Scientist: The target is a gamma-glutamylcyclotransferase family protein from a Planctomycetota bacterium, and the design is a helical minibinder.

Target sequence: MNPNDPLLLFVYGTLKRGERNHPLLMDEKYLGDTGTSPDYLLVDLGPYPGMVEKPLEGFSVQGELFEIPYKLIIELDKIEDAPFLFNLELITLADGSKAFSYLYKQSIEGGRILSEGVWQS

Starting binder: MEIEELLKEFVILLLKFADGEGDKEEVLSKLAKIKQKIFDKVIENGYGDEEFEEVKKKFKELAEEEGIKDEIFELALEDLKYIIEKAKEKIEEQ

The predicted pose of the binder on its target:
């Protein structure tokens, strides 16, 4: 393995095209729009959304898939305040394939569940 | 699990990642989890500057013993330093 080895990143919040942190992915390959399996909740937390696991009882979260080099994780961790606020985890997409995504690690108490599975600033 | 055991696991996972051993996605997922466990443990124990320096020193010793060098070592050490810096912030907020 080397730091340039590609991995798939699913983004659903501030990293999406047109959102404030997307410039971090500007040079990376956009692979298209997709959704997760129905095993997640998307929560509006105010300045950003958070995705959490809800196995078998969740929703499909809509987002965008990118191919990124492994070394970019260092910078993304800083933006996501990992591992405290978010952390990188393997998720299941609607087609059964896997991708990485930043899952929210704090309490969702007081957040608004976005049952449509879509967040926009 | 004690911090030394977590650092050993971190180094073992880095070696697997560097050597291409095992499922790459599973190894990367485990690397992200072990980093969170290290973060949680140092917060739980209320580490100060001396303990954080020992964590970095122990990581370097273990990584050298396993022969992890070059760019992977540098990225992992940078990542560990970031985790320590973040932990210091949270401890100071307590």
């Amino acid at each position: 393995m080397n730091p340039n080895d590609p991995l798939l990143l699913f983004v659903y919040g501030t990293l999406k095209r047109g959102e404030r942190n997307h410039p971090l992915l500007m040079d990376e390959k956009y692979l298209g729009d997709t959704g997760t399996s129905p095993d997640y909740l998307l929560v509006d937390l105010g300045p950003y959304p958070g995705m959490v696991e809800k196995p078998l009882e969740g929703f499909s979260v809509q987002g965008e898939l990118f191919e990124i080099p492994y070394k970019l994780i260092i910078e993304l961790d800083k933006i996501e305040d990992a591992p405290f606020l978010f952390n990188l985890e393997l998720i299941t997409l609607a087609d059964g394939s896997k991708a990485f995504s930043y899952l929210y690690k704090q309490s969702i108490e007081g957040g608004r569940i976005l049952s449509e599975g879509v967040w926009q600033s | 699990m004690e911090i030394e055991e977590l650092l050993k696991e971190f180094v073992i996972l880095l070696l697997k990642f560097a050597d291409g051993e095992g499922d790459k996605e599973e190894v990367l997922s485990k690397l992200a989890k072990i980093k969170q466990k290290i973060f949680d443990k140092v917060i739980e124990n209320g580490y100060g500057d001396e303990e954080f320096e020992e964590v970095k020193k122990k990581f370097k010793e273990l990584a050298e013993e396993e022969g992890i060098k070059d760019e992977i070592f540098e990225l992992a050490l940078e990542d560990l330093k970031y985790i320590i810096e973040k932990a210091k912030e949270k401890i100071e907020e307590q």

Where does the binder sit?

Colleague: Its second and fourth helices cover most of the site, which includes the target's N-terminus, the helix from Tyr70 to Lys78, the loop from Asp81 to Phe84, and strand residues such as Leu7, Leu90 and Phe100. Every structure and outcome here comes from computation, not measurement.

Scientist: What does Y82K do, in the binder's fourth helix?

Colleague: Predicted binding is far weaker. The tyrosine lies against target Asp77, Lys78 and Ala82 and hydrogen-bonds to the backbone of Asp77 and Ala82. Lysine keeps the Ala82 bond and forms a salt bridge with target Asp81, but the ring's other contacts go, as does nearby packing on target Ile74. A charge pair seems a poor replacement for that ring.

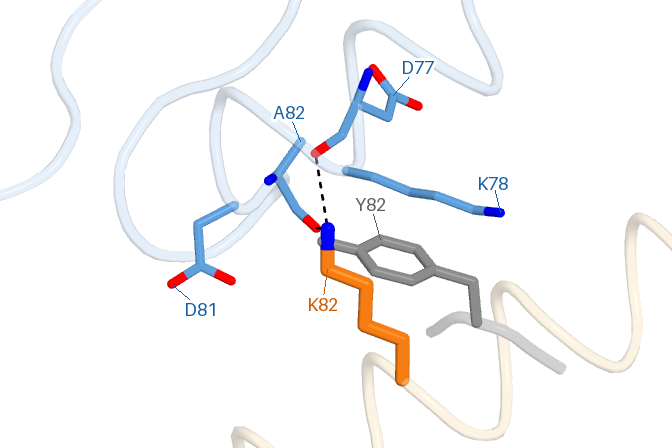
Y82K beside target Asp77, Lys78, Asp81 and Ala82, with the old side chain gray, the new one orange and target residues blue. Throughout, dashed lines are the polar contacts of just the one model drawn; the text goes by what most predictions agree on, which may be fewer bonds.

Scientist: And G20I, in the loop after the first helix?

Colleague: Computed binding goes down. Glycine only grazes target Met1, whereas isoleucine packs against it, so the contacts don't explain the loss. The loop may need a backbone shape that glycine adopts more easily.

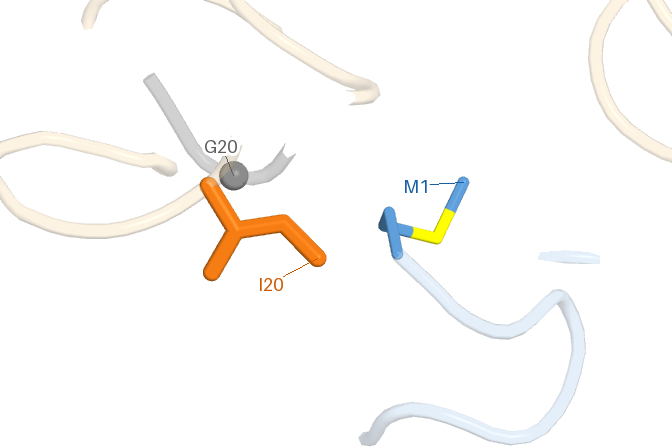
G20I near target Met1.

Scientist: How about S29T+A32P+K35E+E71Q?

Colleague: This candidate is predicted to bind worse. Binder Lys35 has a salt bridge with target Asp77, and glutamate puts a like charge there instead. Pro32 keeps alanine's contacts with target Asn87 and Leu88 but could strain the second helix. The other substitutions leave their own contacts unchanged. Charge and proline are both suspects, though neither is isolated.

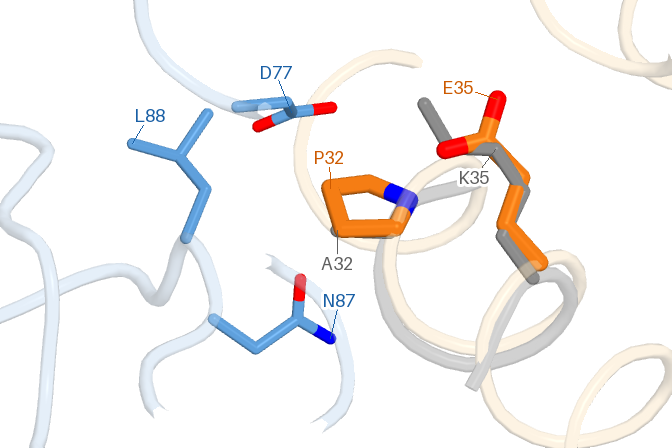
A32P and K35E with target Asp77, Asn87 and Leu88.

Scientist: What about I72F, in the fourth helix?

Colleague: Predicted binding hardly changes. Isoleucine touches target Pro3, and phenylalanine also reaches Met1 and Asn2. Chain ends are often mobile, which may be why covering more of this one earns little.

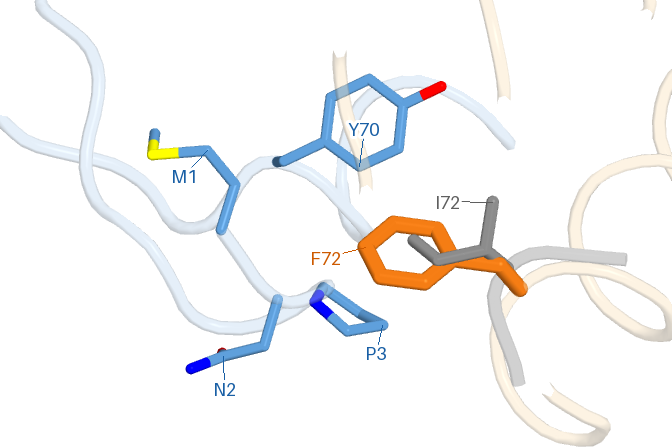
I72F with target Met1, Asn2, Pro3 and Tyr70.

Scientist: Suppose we take G20Q+Q36W+E71M+Y82H.

Colleague: It is much less likely to bind, by the model. Binder His82 retains contact with target Lys78 and the bond to Ala82, but no longer holds Asp77. Trp36 rests on target Pro83 without glutamine's backbone hydrogen bond. Gln20 adds contact with target Met1, and Met71 stays on Pro3. The blame can't be divided, although substitutions at binder positions 20 and 82 have each hurt alone.

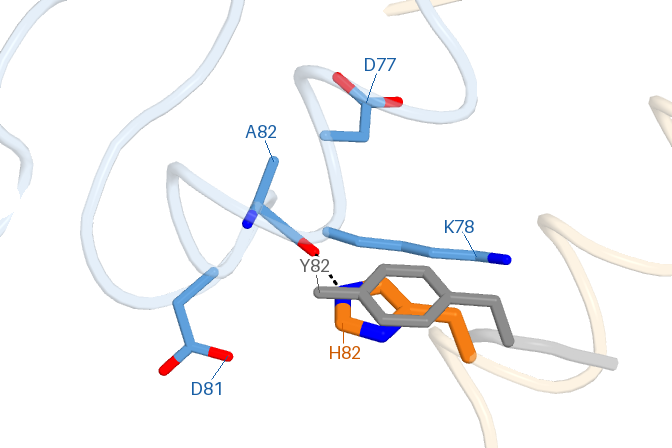
Y82H with target Asp77, Lys78, Asp81 and Ala82.

Scientist: What happens with E25Y, in the second helix?

Colleague: Predicted binding is stronger, and this becomes the current lead. Glutamate lies on target Leu90 and Phe100, a greasy place for a charge. Tyrosine keeps those contacts, extends to Leu7 and Lys98, and hydrogen-bonds to the backbone of Leu8. A broad ring with a polar tip appears well suited to these strands.

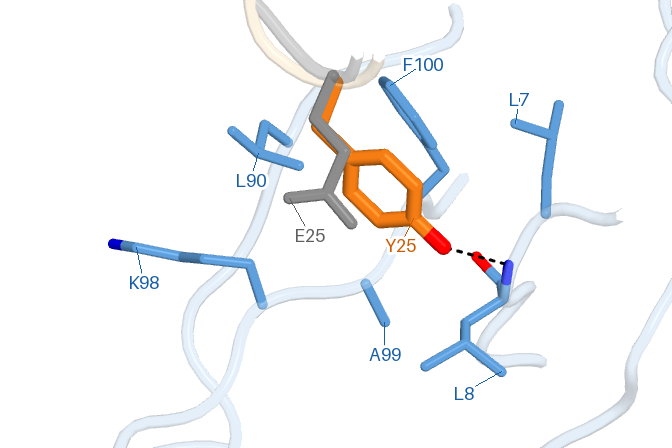
E25Y with target Leu7, Leu8, Leu90, Lys98 and Phe100.

Scientist: On that lead, what about S29V+E78S+Y82H+K86R?

Colleague: Computed binding goes down. Binder Val29 gains packing on target Leu90 and Phe100, and Arg86 keeps the salt bridge to Asp81 while reaching Phe84. However, binder Ser78 has only a hydrogen bond to target Lys78, where glutamate has a salt bridge plus packing on Ile74. His82 again lets go of target Asp77. Those losses plausibly outweigh the gains.

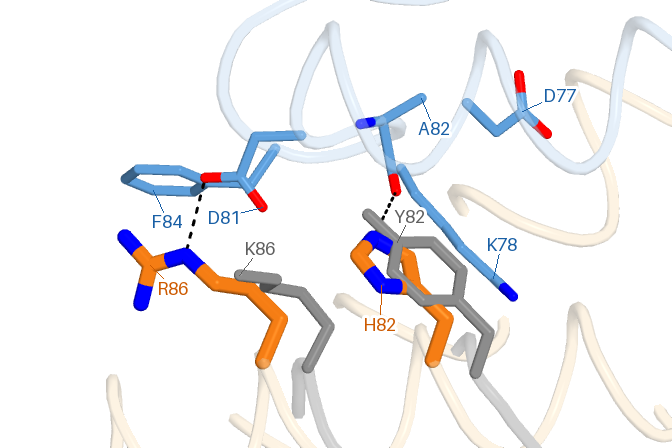
Y82H and K86R with target Asp77, Lys78, Asp81, Ala82 and Phe84.

Scientist: And A18E+S29M+I72V+L75V?

Colleague: That is predicted to bind worse than the current lead. In the binder's fourth helix, Val72 loses target Asn2, Val75 trades Lys71 for Ile74, and Glu78 loses its salt bridge. Glu18 and Met29 add no contacts. Shorter side chains may fill this edge less well, and valine is a poor helix former, but no single cause stands out.

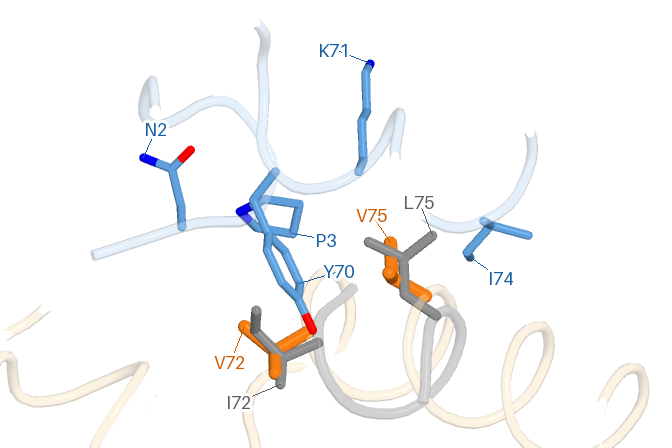
L75V and I72V with target Asn2, Pro3, Tyr70, Lys71 and Ile74.

Scientist: What does A32S do alone?

Colleague: It leaves predicted binding about level, so the lead stays. Alanine packs on target Leu88, with its backbone bonded to Asn87. Serine hydrogen-bonds to Asn87 and the Leu88 backbone, while binder Lys35 loses its salt bridge to target Asp77. The exchanges may simply cancel.

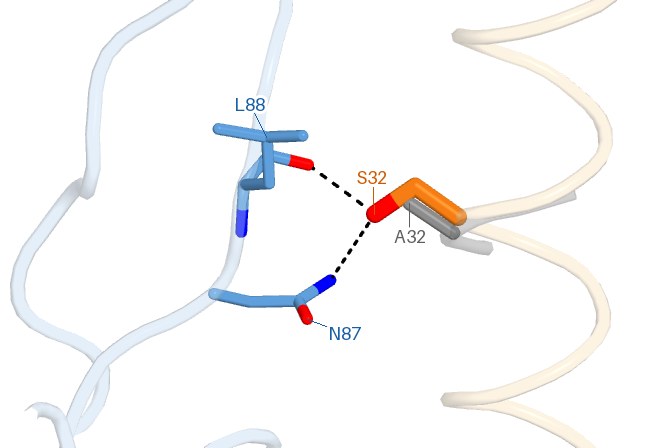
A32S beside target Asn87 and Leu88.

Scientist: How does K86L fare, in the fourth helix?

Colleague: Computed binding goes up, making this the current lead. Lysine forms a salt bridge with target Asp81, and leucine gives it up to pack on Phe84. Elsewhere, binder Leu75 picks up target Ile74 and binder Ile72 leaves Pro3. An exposed salt bridge competes with water, so nonpolar contact with the loop may be worth more.

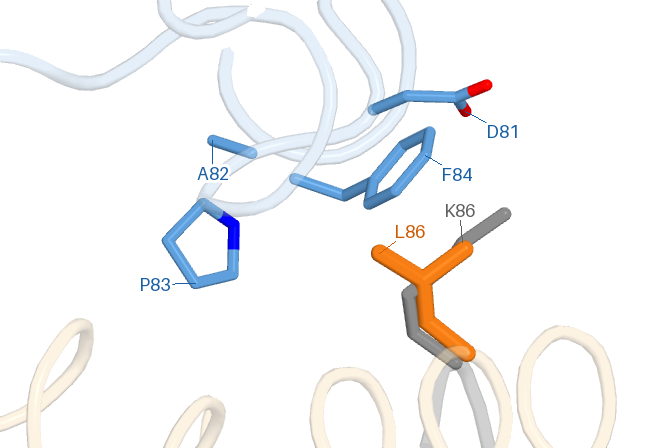
K86L with target Asp81, Ala82, Pro83 and Phe84.

Scientist: What about G20V+L28I+F39W+L75R?

Colleague: Predicted binding is weaker. Binder Leu75 touches target Pro3, Tyr70, Lys71 and Ile74, but arginine keeps only Ile74, perhaps because its charge is unwelcome near the lysine. Binder Ile28 loses target Leu7, Trp39 has the same partners as phenylalanine, and Val20 displaces the loop glycine for no new contact. Several of these could contribute.

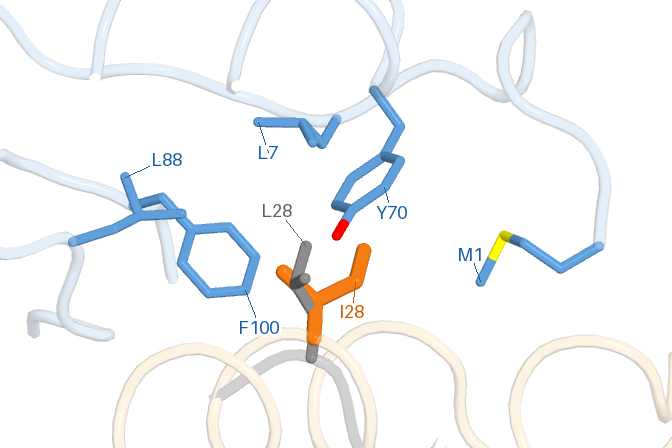
L28I with target Leu7, Tyr70, Leu88 and Phe100.

Scientist: And I68V, in the loop before the fourth helix?

Colleague: Computed binding is essentially unchanged. Neither side chain has a lasting contact with the target, so trimming a methyl group presumably goes unnoticed at the interface.

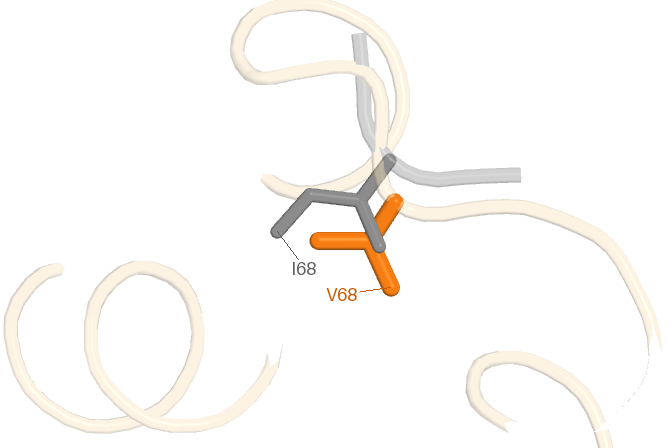
I68V, with no target residue close enough to be drawn.

Scientist: What comes of G22D+L28I+A32S+D79E?

Colleague: It is predicted to bind better, and all four substitutions carry forward in the current lead. Binder Glu79 keeps aspartate's packing on target Ile74 without sitting close to the like charge of Asp77. Ser32 bonds to target Asn87 and Leu88, Ile28 keeps Tyr70 and Phe100 but loses Leu7, and Asp22 stays clear of the target. Relief of repulsion is an appealing explanation, especially as A32S alone is neutral, but the credit belongs to the set.

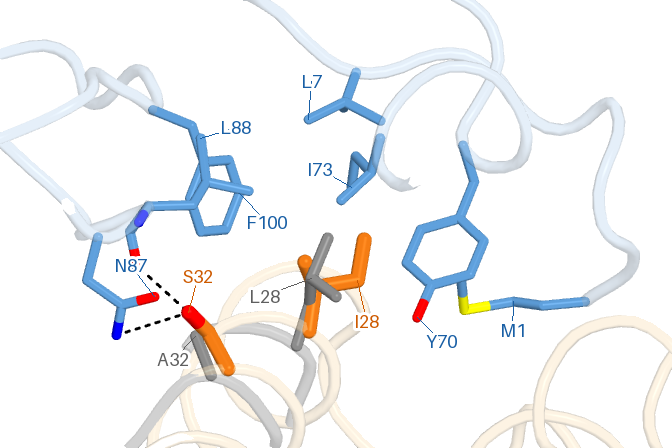
L28I and A32S with target Leu7, Tyr70, Asn87, Leu88 and Phe100.

Scientist: From there, what about F17Y+Y25L+Y82A+L86E?

Colleague: Computed binding goes down sharply. Binder Leu25 keeps only Phe100 from the tyrosine's patch on the target strands, and Ala82 has no steady contact at all. Glu86 replaces a leucine that only brushes the loop in this lead, putting negative charge near target Asp81. Binder Tyr17 gains a hydrogen bond to target Asp5 but sheds other contacts. Given the earlier single substitutions, losing both tyrosines probably matters most.

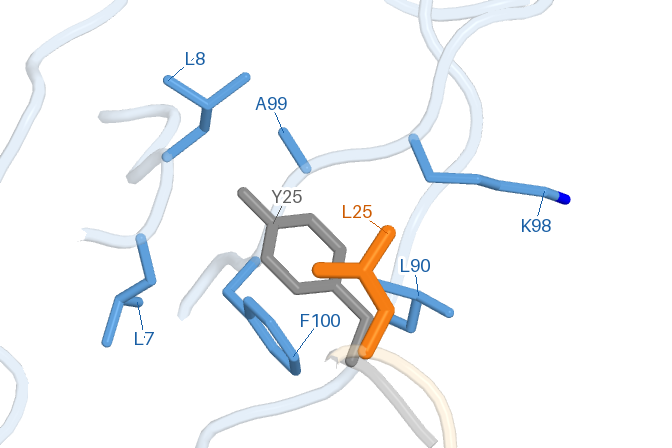
Y25L with target Leu7, Leu8, Leu90, Lys98 and Phe100.

Scientist: How about F17L+K24S+S29W+S32N?

Colleague: By the model, it is about as likely to bind as the current lead. Binder Leu17 loses target Asn2, and Ser24 gives up lysine's packing on Met1 and its bond to the Pro6 backbone. Meanwhile, binder Trp29 contacts target Leu90 instead of Phe100, Asn32 packs on Leu88, and Lys33 gains a salt bridge to Glu89. Either these contacts matter little or the changes offset each other.

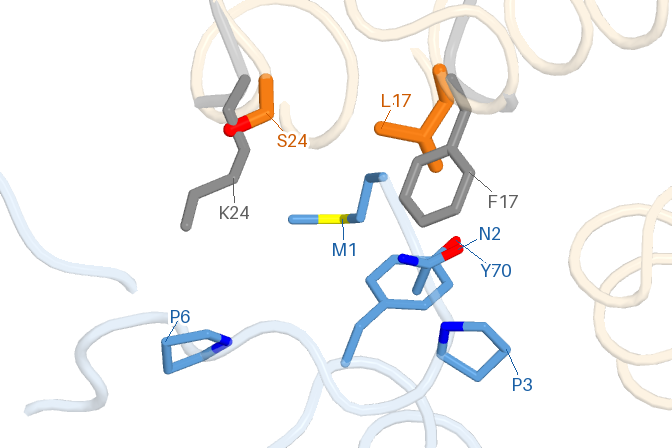
F17L and K24S with target Met1, Asn2, Pro3, Pro6 and Tyr70.

Scientist: And F17Y by itself, in the first helix?

Colleague: Predicted binding stays about the same. The ring still lies on target Met1 and Tyr70, and a hydrogen bond to the Asn2 backbone appears as the backbone bonds to Met1 disappear. That suggests F17Y isn't what drives the large drop when it accompanies Y25L, Y82A and L86E.

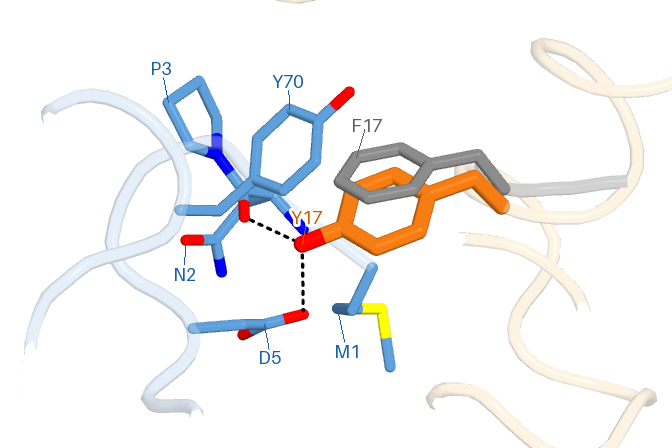
F17Y with target Met1, Asn2, Pro3, Asp5 and Tyr70.

Scientist: What does S29T+K35V+I72M+L75M give?

Colleague: No real shift in computed binding. Binder Met72 stays on target Pro3, and Met75 keeps leucine's partners while adding Ile74, so flexible nonpolar side chains seem acceptable here. Thr29 loosens contact with target Phe100. Binder Lys35 has no salt bridge in this lead, leaving valine little to lose.

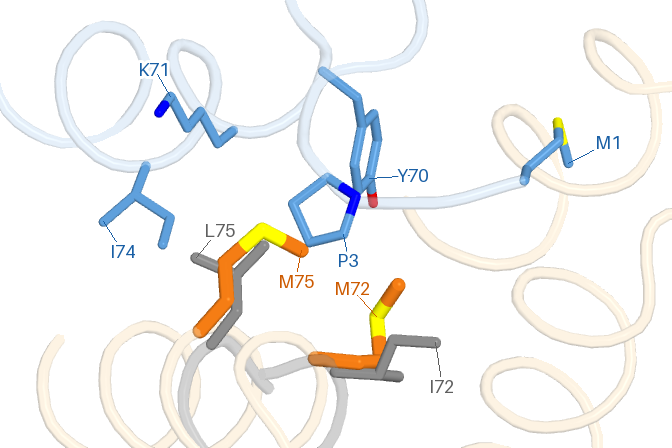
L75M and I72M with target Pro3, Tyr70, Lys71 and Ile74.

Scientist: And G20R+I72L+E78D+K90E?

Colleague: This candidate is predicted to bind worse. Binder Arg20 forms a salt bridge with target Asp5, and Asp78 forms one with target Lys78 at the expense of packing on Ile74. Binder Leu72 eases away from target Pro3, Glu90 remains on Phe84, and Tyr82 loses its packing on Ala82. The new charge pairs evidently don't make up for something, perhaps the lost packing or the loop glycine.

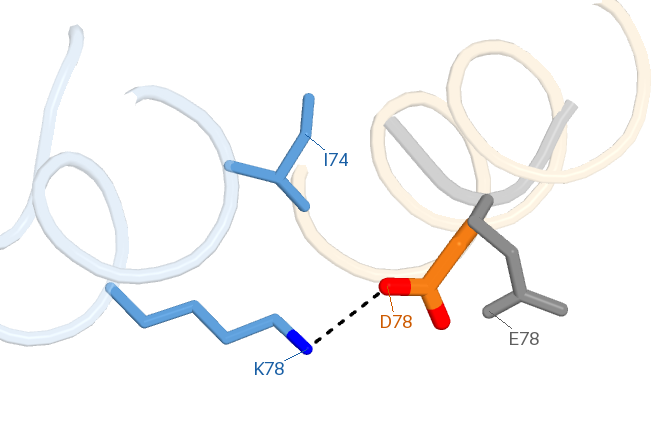
E78D with target Ile74 and Lys78.

Scientist: Which design is best overall?

Colleague: The one carrying G22D+E25Y+L28I+A32S+D79E+K86L. Its predicted binding is far stronger than the starting binder's, and its interface is modelled with confidence.

Final binder: MEIEELLKEFVILLLKFADGEDDKYEVISKLSKIKQKIFDKVIENGYGDEEFEEVKKKFKELAEEEGIKDEIFELALEELKYIIELAKEKIEEQ

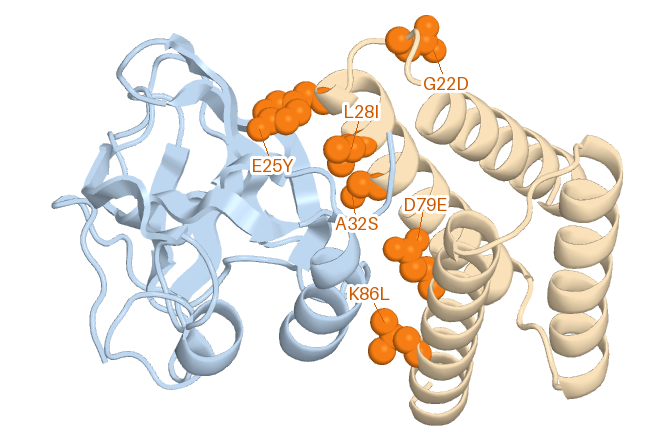
The final complex, with the target pale blue, the binder pale orange and side chains that differ from the start as orange spheres.

Scientist: So what does this target want from a binder?

Colleague: The predictions favor tyrosines at binder positions 25 and 82, each combining ring packing with hydrogen bonding to target backbone. The first covers the strands around target Leu7, Leu90 and Phe100, and the second lies by Asp77, Lys78 and Ala82. They also favor leucine over lysine at binder position 86, facing the target's Phe84 loop.

Supporting contacts in the binder come from an aliphatic residue at 28, Phe39 against target Pro83 and Phe84, leucine or methionine at 75, and glutamates at 78 and 79 against target Ile74, though none of these is isolated. Binder positions 17 and 72, by the target's N-terminus, tolerate different hydrophobic side chains, and 32 accepts alanine or serine.

Keep binder Gly20, since every candidate replacing it is predicted to bind worse. Avoid shrinking either tyrosine, be wary of negative charge close to target Asp77 or Asp81, and don't give up good packing just to gain a salt bridge.